# An antibody Fv against a YHS domain-containing protein

The site on this YHS domain-containing protein, from the PVC group of bacteria, posed a mixed chemical problem. Loops rich in methionine and cysteine offered nonpolar surface, while the adjoining helix presented exposed glycine backbone and long, positively charged lysines. An antibody Fv had to accommodate all of these at once.

Target sequence: MKKRLLIGMMMIAATAVFAEPQTTCPVMKGNKVNPKLYVDADGYRIYVCCGGCKKTIKADPKKYIEQMKAEGVELEKAPETKGDNTSAEKE

Starting Fv: VH: DVKLQESGGGLVQPGGSLKLSCAASGFTFSSYPMSWVRQTPEKRLEWVAYISHGGSVTYYPDTVKGRFTISRDNAKNTLYLQMNSLKEDTAMYYCAREIETPQGLYVMDVWGAGTTVTVSS VL: DIQMTQSPSSLSASLGGKVTITCKASQDLMRLVAWYQHKPGKGPRLLIHYASTLQPGIPSRFSGSGSGRDYSFSISNLEPEDIATYYCLQYFNDPTFGGGTKLEIK

This is the structural model for those sequences.
């Protein structure tokens, strides 16, 4: 979708591995995500198919983030929750 | 044998506080999420708290949110429920171990025998 | 909250017989239903999860079925130790239980 070809120039790239948007639940694999159900963890928004799946993600978010990246999912970044000009906080 | 044993129940006045304990044995306590469930005098079962294996994630239903606090001490193999501002909370309180099913969801598999909390003036 | 309407509230059956208990949910649960046995003085015992999967050590005379909003639980070849109250549980979201079914054997 995001690739453009310039007129007069055709780039024949090897099929680049590109990340795909999340469409299925990483907990109950094969089930479509509900866009209203998600967990924000480690800077990412992780969509799920049921409320119970949130417990599973929150117990080990890094596991699921790594799993989805390995599967070629382009993870959505979590939105920033600040409304003020606050200095960056170190953890 | 996997065993859970609740303690700390008793009679308490409305508005009072009580802390329940659940002693775990026969399994690696720190590897499992835990829950508290109560049975009301009407024999209805109500889930009241969940805590992740490491203690960092907790959930509560609205009926107890802000009044109850679940916690755990993994070094002592003990689960706790701090109950404050008690009101319609008379029940038998059970602790339960959560296990991950093949679908990736948690379900309560082993429960204790319970401890009774009575809120009465 | 997801409502679980369990029926019947009580029932009586003969030894060796079969009983069926139902739970109807207020929404699709994707088979995330468990069944518990509860006897006085003990904690509930997990029998079935994922609508139909028996826990290890549970006799095969216990069974479960269903999908969507409609779930059933059956005990065949009833034995005296089956006297108990039975509860369904949904774990699709924050857990909620059915109202229970008290089983008596006459």
């Amino acid at each position: 979708m995001k690739k453009r070809l310039l007129i007069g120039m055709m780039m024949i790239a090897a099929t680049a591995v590109f990340a795909e948007p999340q469409t299925t639940c990483p907990v109950m694999k094969g089930n479509k995500v509900n866009p209203k159900l998600y967990v924000d963890a480690d800077g990412y928004r992780i969509y799920v198919c049921c409320g119970g799946c949130k417990k599973t993600i929150k117990a080990d978010p890094k596991k699921y983030i790594e799993q989805m990246k390995a599967e070629g999912v382009e993870l959505e970044k979590a939105p920033e929750t600040k409304g003020d000009n606050t200095s960056a906080e170190k953890e | 044998d996997v065993k859970l044993q609740e303690s700390g129940g008793g009679l308490v006045q409305p508005g009072g506080s009580l802390k329940l304990s659940c002693a775990a044995s026969g399994f690696t306590f720190s590897s499992y999420p835990m829950s508290w469930v109560r049975q009301t005098p009407e024999k209805r079962l109500e889930w009241v708290a969940y805590i992740s294996h490491g203690g960092s994630v907790t959930y509560y239903p609205d009926t107890v949110k802000g009044r109850f606090t679940i916690s755990r001490d993994n070094a002592k193999n003990t689960l706790y429920l701090q109950m404050n501002s008690l009101k319609e909370d008379t029940a038998m309180y059970y602790c339960a171990r959560e296990i991950e099913t093949p679908q990736g969801l948690y379900v309560m598999d082993v429960w204790g025998a319970g401890t009774t909390v009575t809120v009465s003036s | 909250d997801i409502q679980m309407t369990q029926s019947p509230s009580s029932l009586s059956a003969s030894l060796g017989g079969k009983v069926t208990i139902t739970c109807k949910a207020s929404q699709d649960l994707m088979r995330l239903v468990a069944w518990y046995q509860h006897k006085p003085g003990k904690g509930p015992r997990l029998l079935i999860h994922y609508a139909s999967t028996l826990q290890p050590g549970i006799p095969s005379r216990f069974s479960g079925s269903g999908s969507g909003r409609d779930y059933s639980f059956s005990i065949s070849n009833l034995e005296p130790e089956d006297i108990a109250t039975y509860y369904c549980l949904q774990y699709f979201n924050d857990p909620t239980f059915g109202g229970g079914t008290k089983l008596e054997i006459k």

All structures and outcomes here came from a prediction model rather than measurement, and real binding may differ. Binder residues carry H: or L: for the heavy or light chain, and target residues have no prefix. Numbering runs sequentially along each chain, not by an antibody scheme.

The starting design served as the first lead, and each trial was made from the current lead and compared with it.

## CDR-L1 and CDR-H2

In trial 1, L to I at position L:32 appeared detrimental to predicted binding. The leucine in this CDR-L1 position lay against target M28, and so did isoleucine, so the contacts did not explain the decline. Branching closer to the backbone may have fitted the methionine less well.

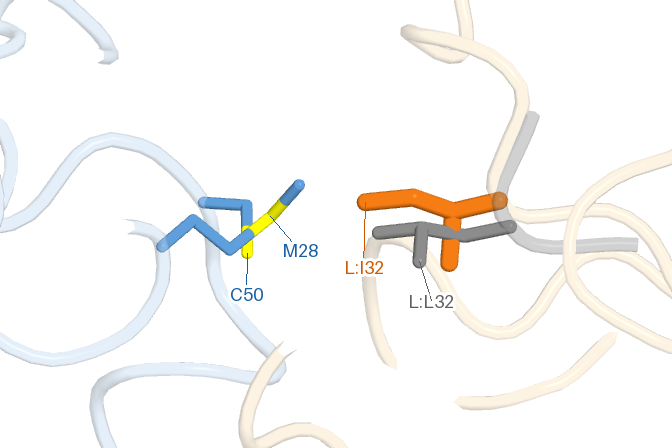
L to I at position L:32 near target M28 and C50, with the old side chain gray, the new one orange and target residues blue, as in all close-ups. Throughout, dashed lines are the polar contacts of just the one model drawn; the text counts only contacts that most of the models share.

In trial 2, the binder bearing V to M at position H:57 was predicted to stick to the target worse than the current lead. This CDR-H2 valine had rested against K58, whereas the methionine variant could not be placed reliably. A short, stiff side chain may have made a better support for a flexible lysine.

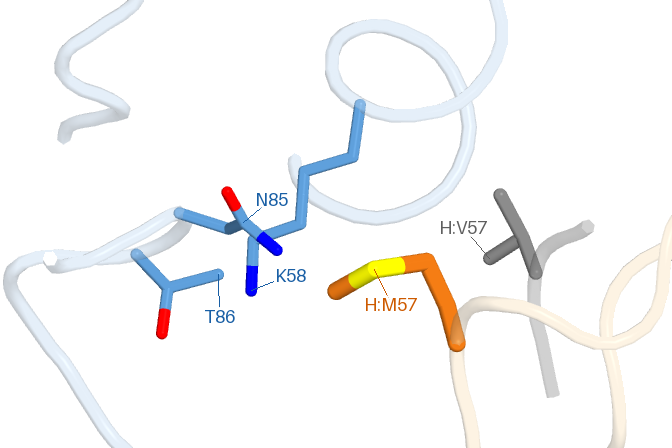
V to M at position H:57, with target K58, N85 and T86.

In trial 3, with Y to T at position H:50, the modelled binder gripped the target far worse. The CDR-H2 tyrosine had lain against K55, and with threonine no dependable binding arrangement emerged. An aromatic ring offers a broad face to a lysine's hydrocarbon stem, which threonine was probably too small to replace.

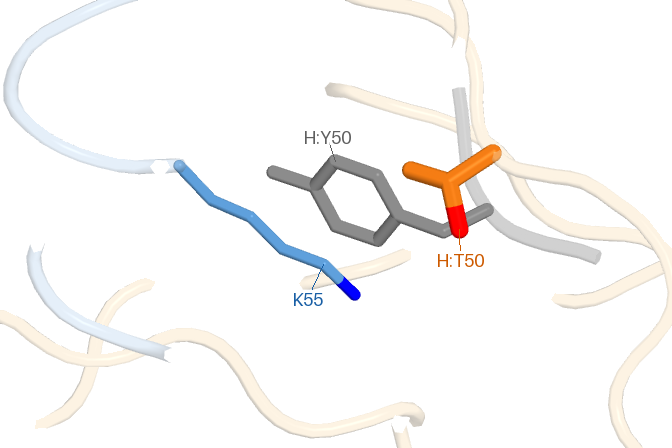
Y to T at position H:50, with target K55.

## The light-chain loops and the lysine face

In trial 4, the sequence containing L to M at position L:32 and N to L at position L:93 was predicted to bind far more loosely. L:L32 had touched M28, while L:N93 in CDR-L3 had grazed G51 and G52. The variant's position on the target was uncertain. Either a more flexible chain beside M28 or a nonpolar one beside exposed backbone could have been responsible.

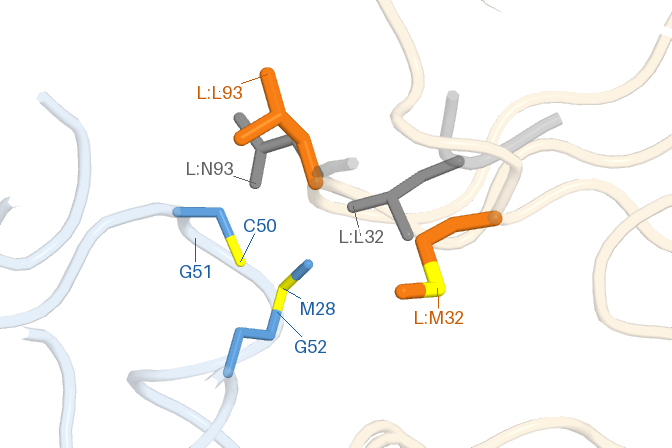
L to M at position L:32 and N to L at position L:93, with target M28, C50, G51 and G52.

In trial 5, Y to V at position H:59 appeared inconsequential for predicted binding, and the lead was kept. This CDR-H2 tyrosine had contacted K55 and hydrogen-bonded to K58. Valine preserved the K55 contact but could not form the bond, suggesting that neither the ring nor its hydroxyl was essential.

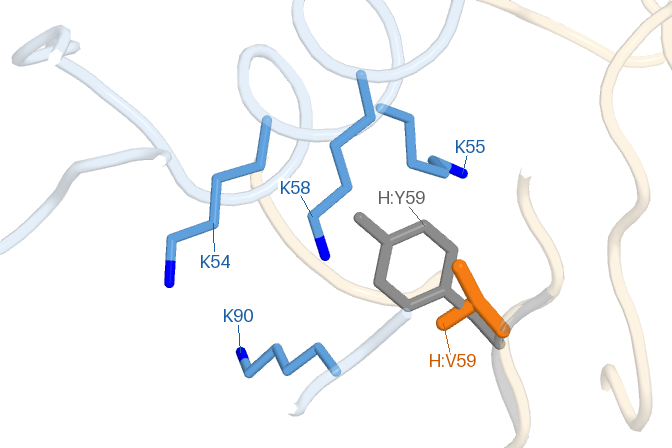
Y to V at position H:59, with target K54, K55, K58 and K90.

## CDR-H3 beside T56

In trial 6, the binder bearing Y to P at position H:106 was expected to stick far worse than the current lead. The tyrosine had only brushed T56, yet the proline variant had no trustworthy placement. So light a contact hardly explained the loss. Proline restricts the backbone and removes its NH, and may have distorted CDR-H3.

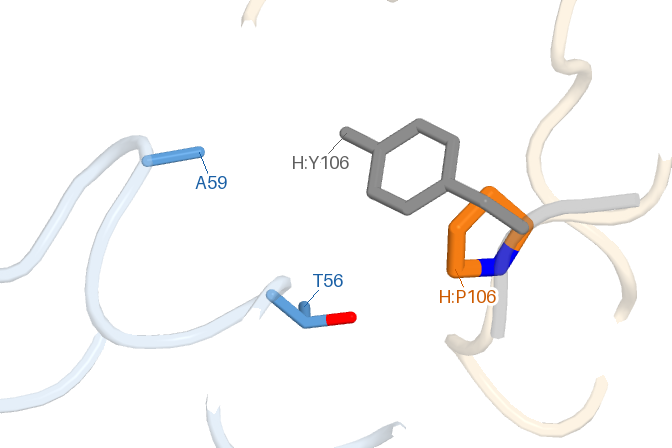
Y to P at position H:106, with target T56 and A59.

In trial 7, with Y to W at position H:106, the modelled binder gripped the target about the same, and the lead stood. Tryptophan brushed T56 just as tyrosine had. Taken with the proline result, this suggested that an aromatic residue with an ordinary backbone suited the position, while extra ring area added little.

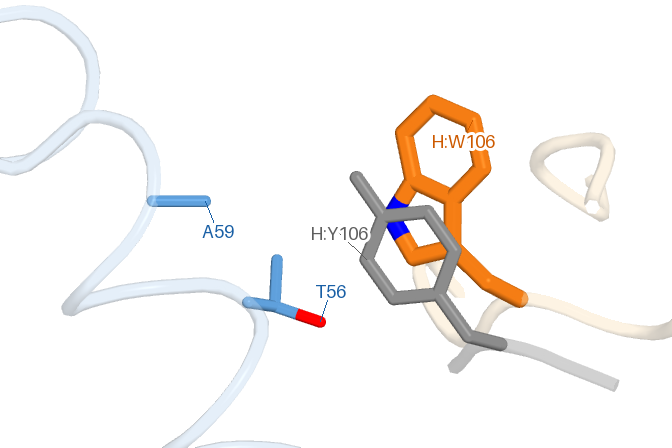
Y to W at position H:106, with target T56 and A59.

## The M28 and K55 contacts

In trial 8, the sequence containing L to F at position L:32 bound far more loosely in the prediction. Leucine's contact with M28 gave way to a complex that could not be modelled with confidence. Since isoleucine had also fallen short, shape seemed to matter here beyond hydrophobicity, and the rigid ring may have crowded M28.

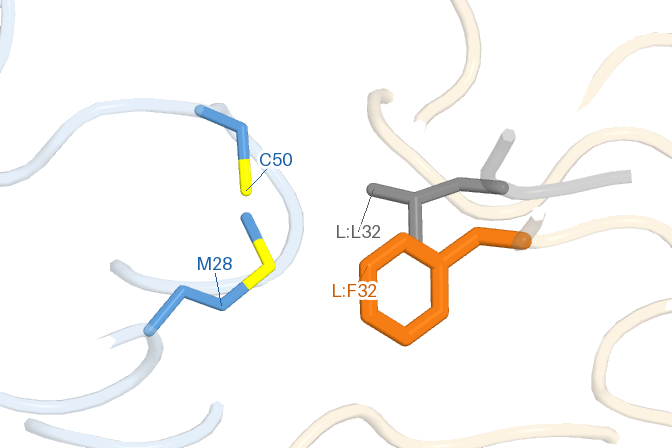
L to F at position L:32, with target M28 and C50.

In trial 9, Y to V at position H:50 appeared detrimental to predicted binding. The binder settled in a different orientation, with valine against P35 instead of tyrosine against K55. As with threonine, a small branched residue seemed unable to hold the original arrangement.

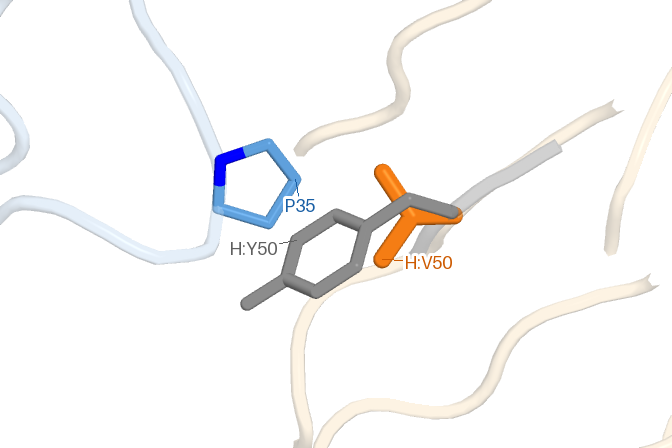
Y to V at position H:50, with target P35 and the old binder laid onto the new pose.

## CDR-H3, CDR-L3 and the cysteine-rich patch

In trial 10, the binder bearing G to Y at position H:104 and L to I at position H:105 was predicted to stick far worse. The backbone of H:G104 had hydrogen-bonded to T56, and H:L105 had nestled among M28, C50, G52 and C53. No reliable complex remained. Losing glycine's conformational freedom or reshaping the leucine could each have upset the loop, and the trial did not separate them.

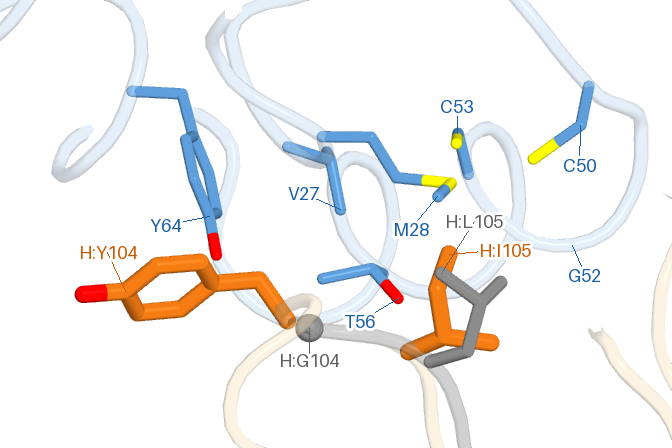
G to Y at position H:104 and L to I at position H:105, with target V27, M28, C50, G52, C53, T56 and Y64.

In trial 11, with F to W at position L:92, the modelled binder gripped the target better and became the current lead. Phenylalanine in this CDR-L3 position had covered C50 and formed backbone-to-backbone hydrogen bonds with G51 and G52. Tryptophan kept these and also reached L37. The added nonpolar contact probably explained the gain, which came despite the loss of the hydrogen bond from H:Y59 to K58.

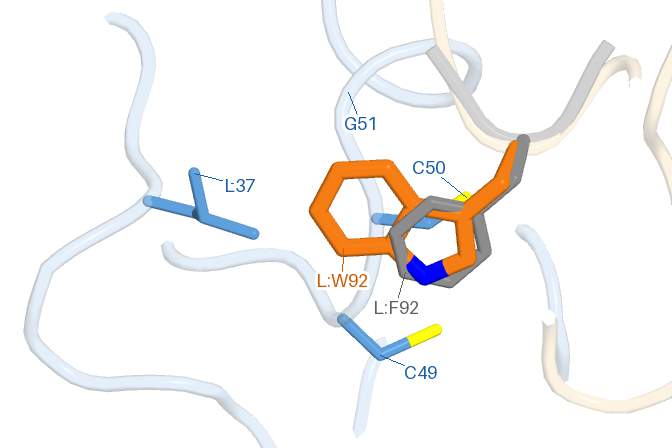
F to W at position L:92, with target L37, C49, C50 and G51.

In trial 12, the sequence containing L to F at position L:32, now alongside L:W92, was predicted to bind far more loosely. In this lead the leucine touched both M28 and C50, and phenylalanine again left the binder without a credible placement. The repeat suggested a poor local fit, whichever aromatic residue occupied L:92.

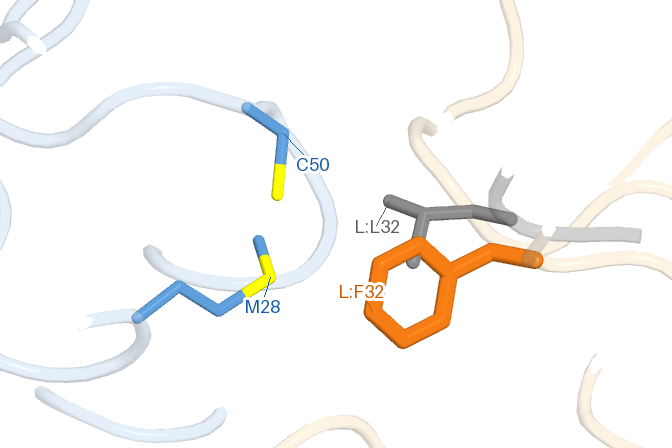
L to F at position L:32 in the L:W92 background, with target M28 and C50.

In trial 13, L to F at position H:105 appeared severely detrimental to predicted binding. Leucine had fitted against M28, C50, G52 and C53, but the phenylalanine variant could not be positioned with any certainty. This nonpolar patch probably accommodated a branched aliphatic chain more easily than a broad, flat ring.

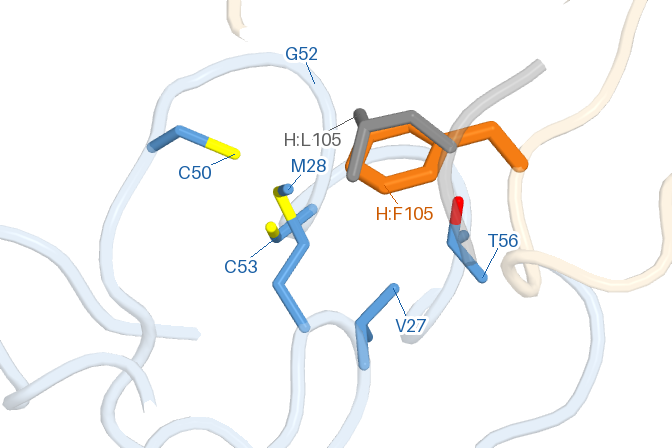
L to F at position H:105, with target V27, M28, C50, G52, C53 and T56.

## The loops around the target helix

In trial 14, the binder bearing P to Q at position H:33 was predicted to stick better than the current lead, and replaced it. The CDR-H1 proline had made no consistent target contact, while glutamine lightly touched K55 and A59. Elsewhere, H:E98 in CDR-H3 gained a salt bridge with K55. The benefit may therefore have been indirect, with glutamine helping the lysine meet an acidic partner already present.

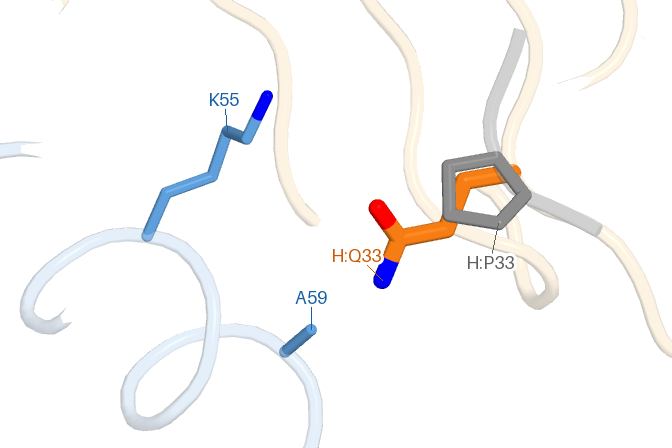
P to Q at position H:33, with target K55 and A59.

In trial 15, with Y to F at position H:59 and Y to R at position L:50, the modelled binder gripped the target worse. Phenylalanine kept the K55 contact and added K58. In CDR-L2, tyrosine had skimmed M28, but arginine found no lasting partner. The earlier tolerance of valine at H:59 cast suspicion on the arginine, a positive charge facing a lysine-rich target, though it was not tested alone.

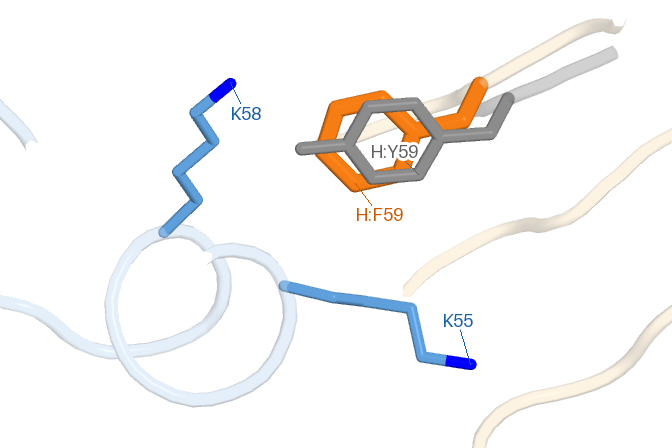
Y to F at position H:59, with target K55 and K58.

In trial 16, the sequence containing Y to Q at position H:59 and E to L at position H:100 was predicted to bind more tightly, and became the current lead. Glutamine gave up tyrosine's K55 contact and only grazed K58. In CDR-H3, glutamate had lightly touched K63 and Y64, whereas leucine brushed T56. H:Y106 also came to rest against K55, while H:L105 lost C50. CDR-H3 may have settled more favorably on the helix, but neither substitution could be credited separately.

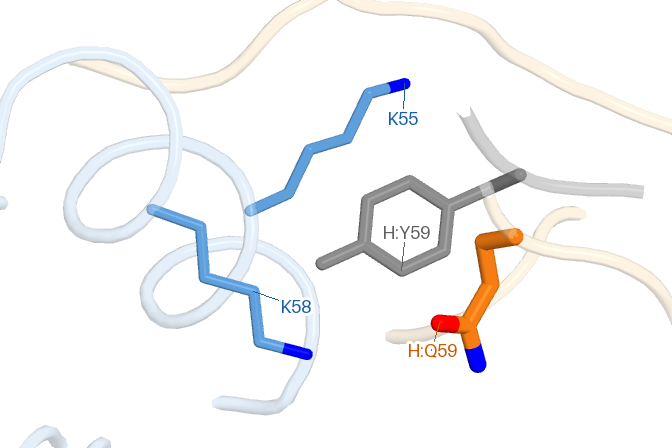
Y to Q at position H:59, with target K55 and K58.

In trial 17, Y to K at position H:50 appeared strongly detrimental to predicted binding. Tyrosine had still been supporting K55, and the lysine variant yielded no convincing complex. Charge repulsion may have contributed, but neutral threonine and valine had also fared worse, so loss of the ring was the likelier common cause.

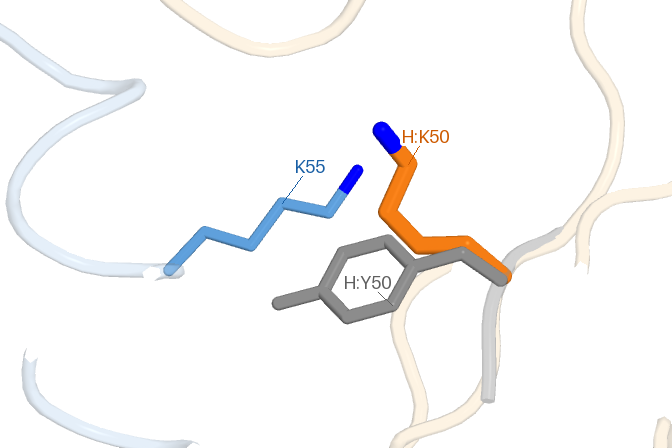
Y to K at position H:50, with target K55 and the variant laid onto the earlier design's pose.

## The resulting design

The best design was the lead from trial 16. It carried F to W at position L:92, P to Q at position H:33, Y to Q at position H:59 and E to L at position H:100. Its predicted binding was far better than that of the start, and its interface was modelled with confidence.

Final Fv: VH: DVKLQESGGGLVQPGGSLKLSCAASGFTFSSYQMSWVRQTPEKRLEWVAYISHGGSVTQYPDTVKGRFTISRDNAKNTLYLQMNSLKEDTAMYYCAREILTPQGLYVMDVWGAGTTVTVSS VL: DIQMTQSPSSLSASLGGKVTITCKASQDLMRLVAWYQHKPGKGPRLLIHYASTLQPGIPSRFSGSGSGRDYSFSISNLEPEDIATYYCLQYWNDPTFGGGTKLEIK

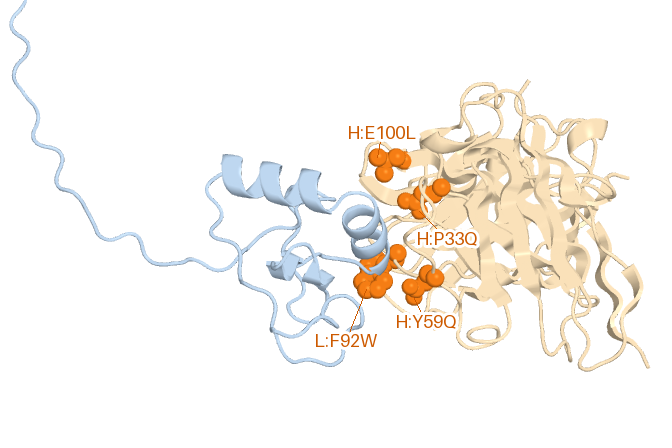
The whole final complex, with the target pale blue, the binder pale orange and side chains that differ from the start as orange spheres.

## What this target wants from a binder

On the nonpolar patch, the predictions favored leucine at L:32 against M28 and at H:105 against M28, G52 and C53, with L:M30 covering M28 and C49. A larger ring was rewarded at L:92, where tryptophan spanned L37 and C50 while its backbone bonded to G51 and G52. L:N93 lay beside it against G51.

On the helix, they favored surrounding K55 with aromatic residues at H:50 and H:106 and a salt bridge from H:E98, which appeared with glutamine at H:33. A compact valine at H:57 suited K58, and H:G104 supplied a backbone bond to T56. H:59 did not need a ring, and glutamine there was favored together with leucine at H:100.

The predictions argued against phenylalanine at L:32 or H:105, isoleucine at L:32, methionine at H:57, proline at H:106, and small or positively charged replacements for H:Y50.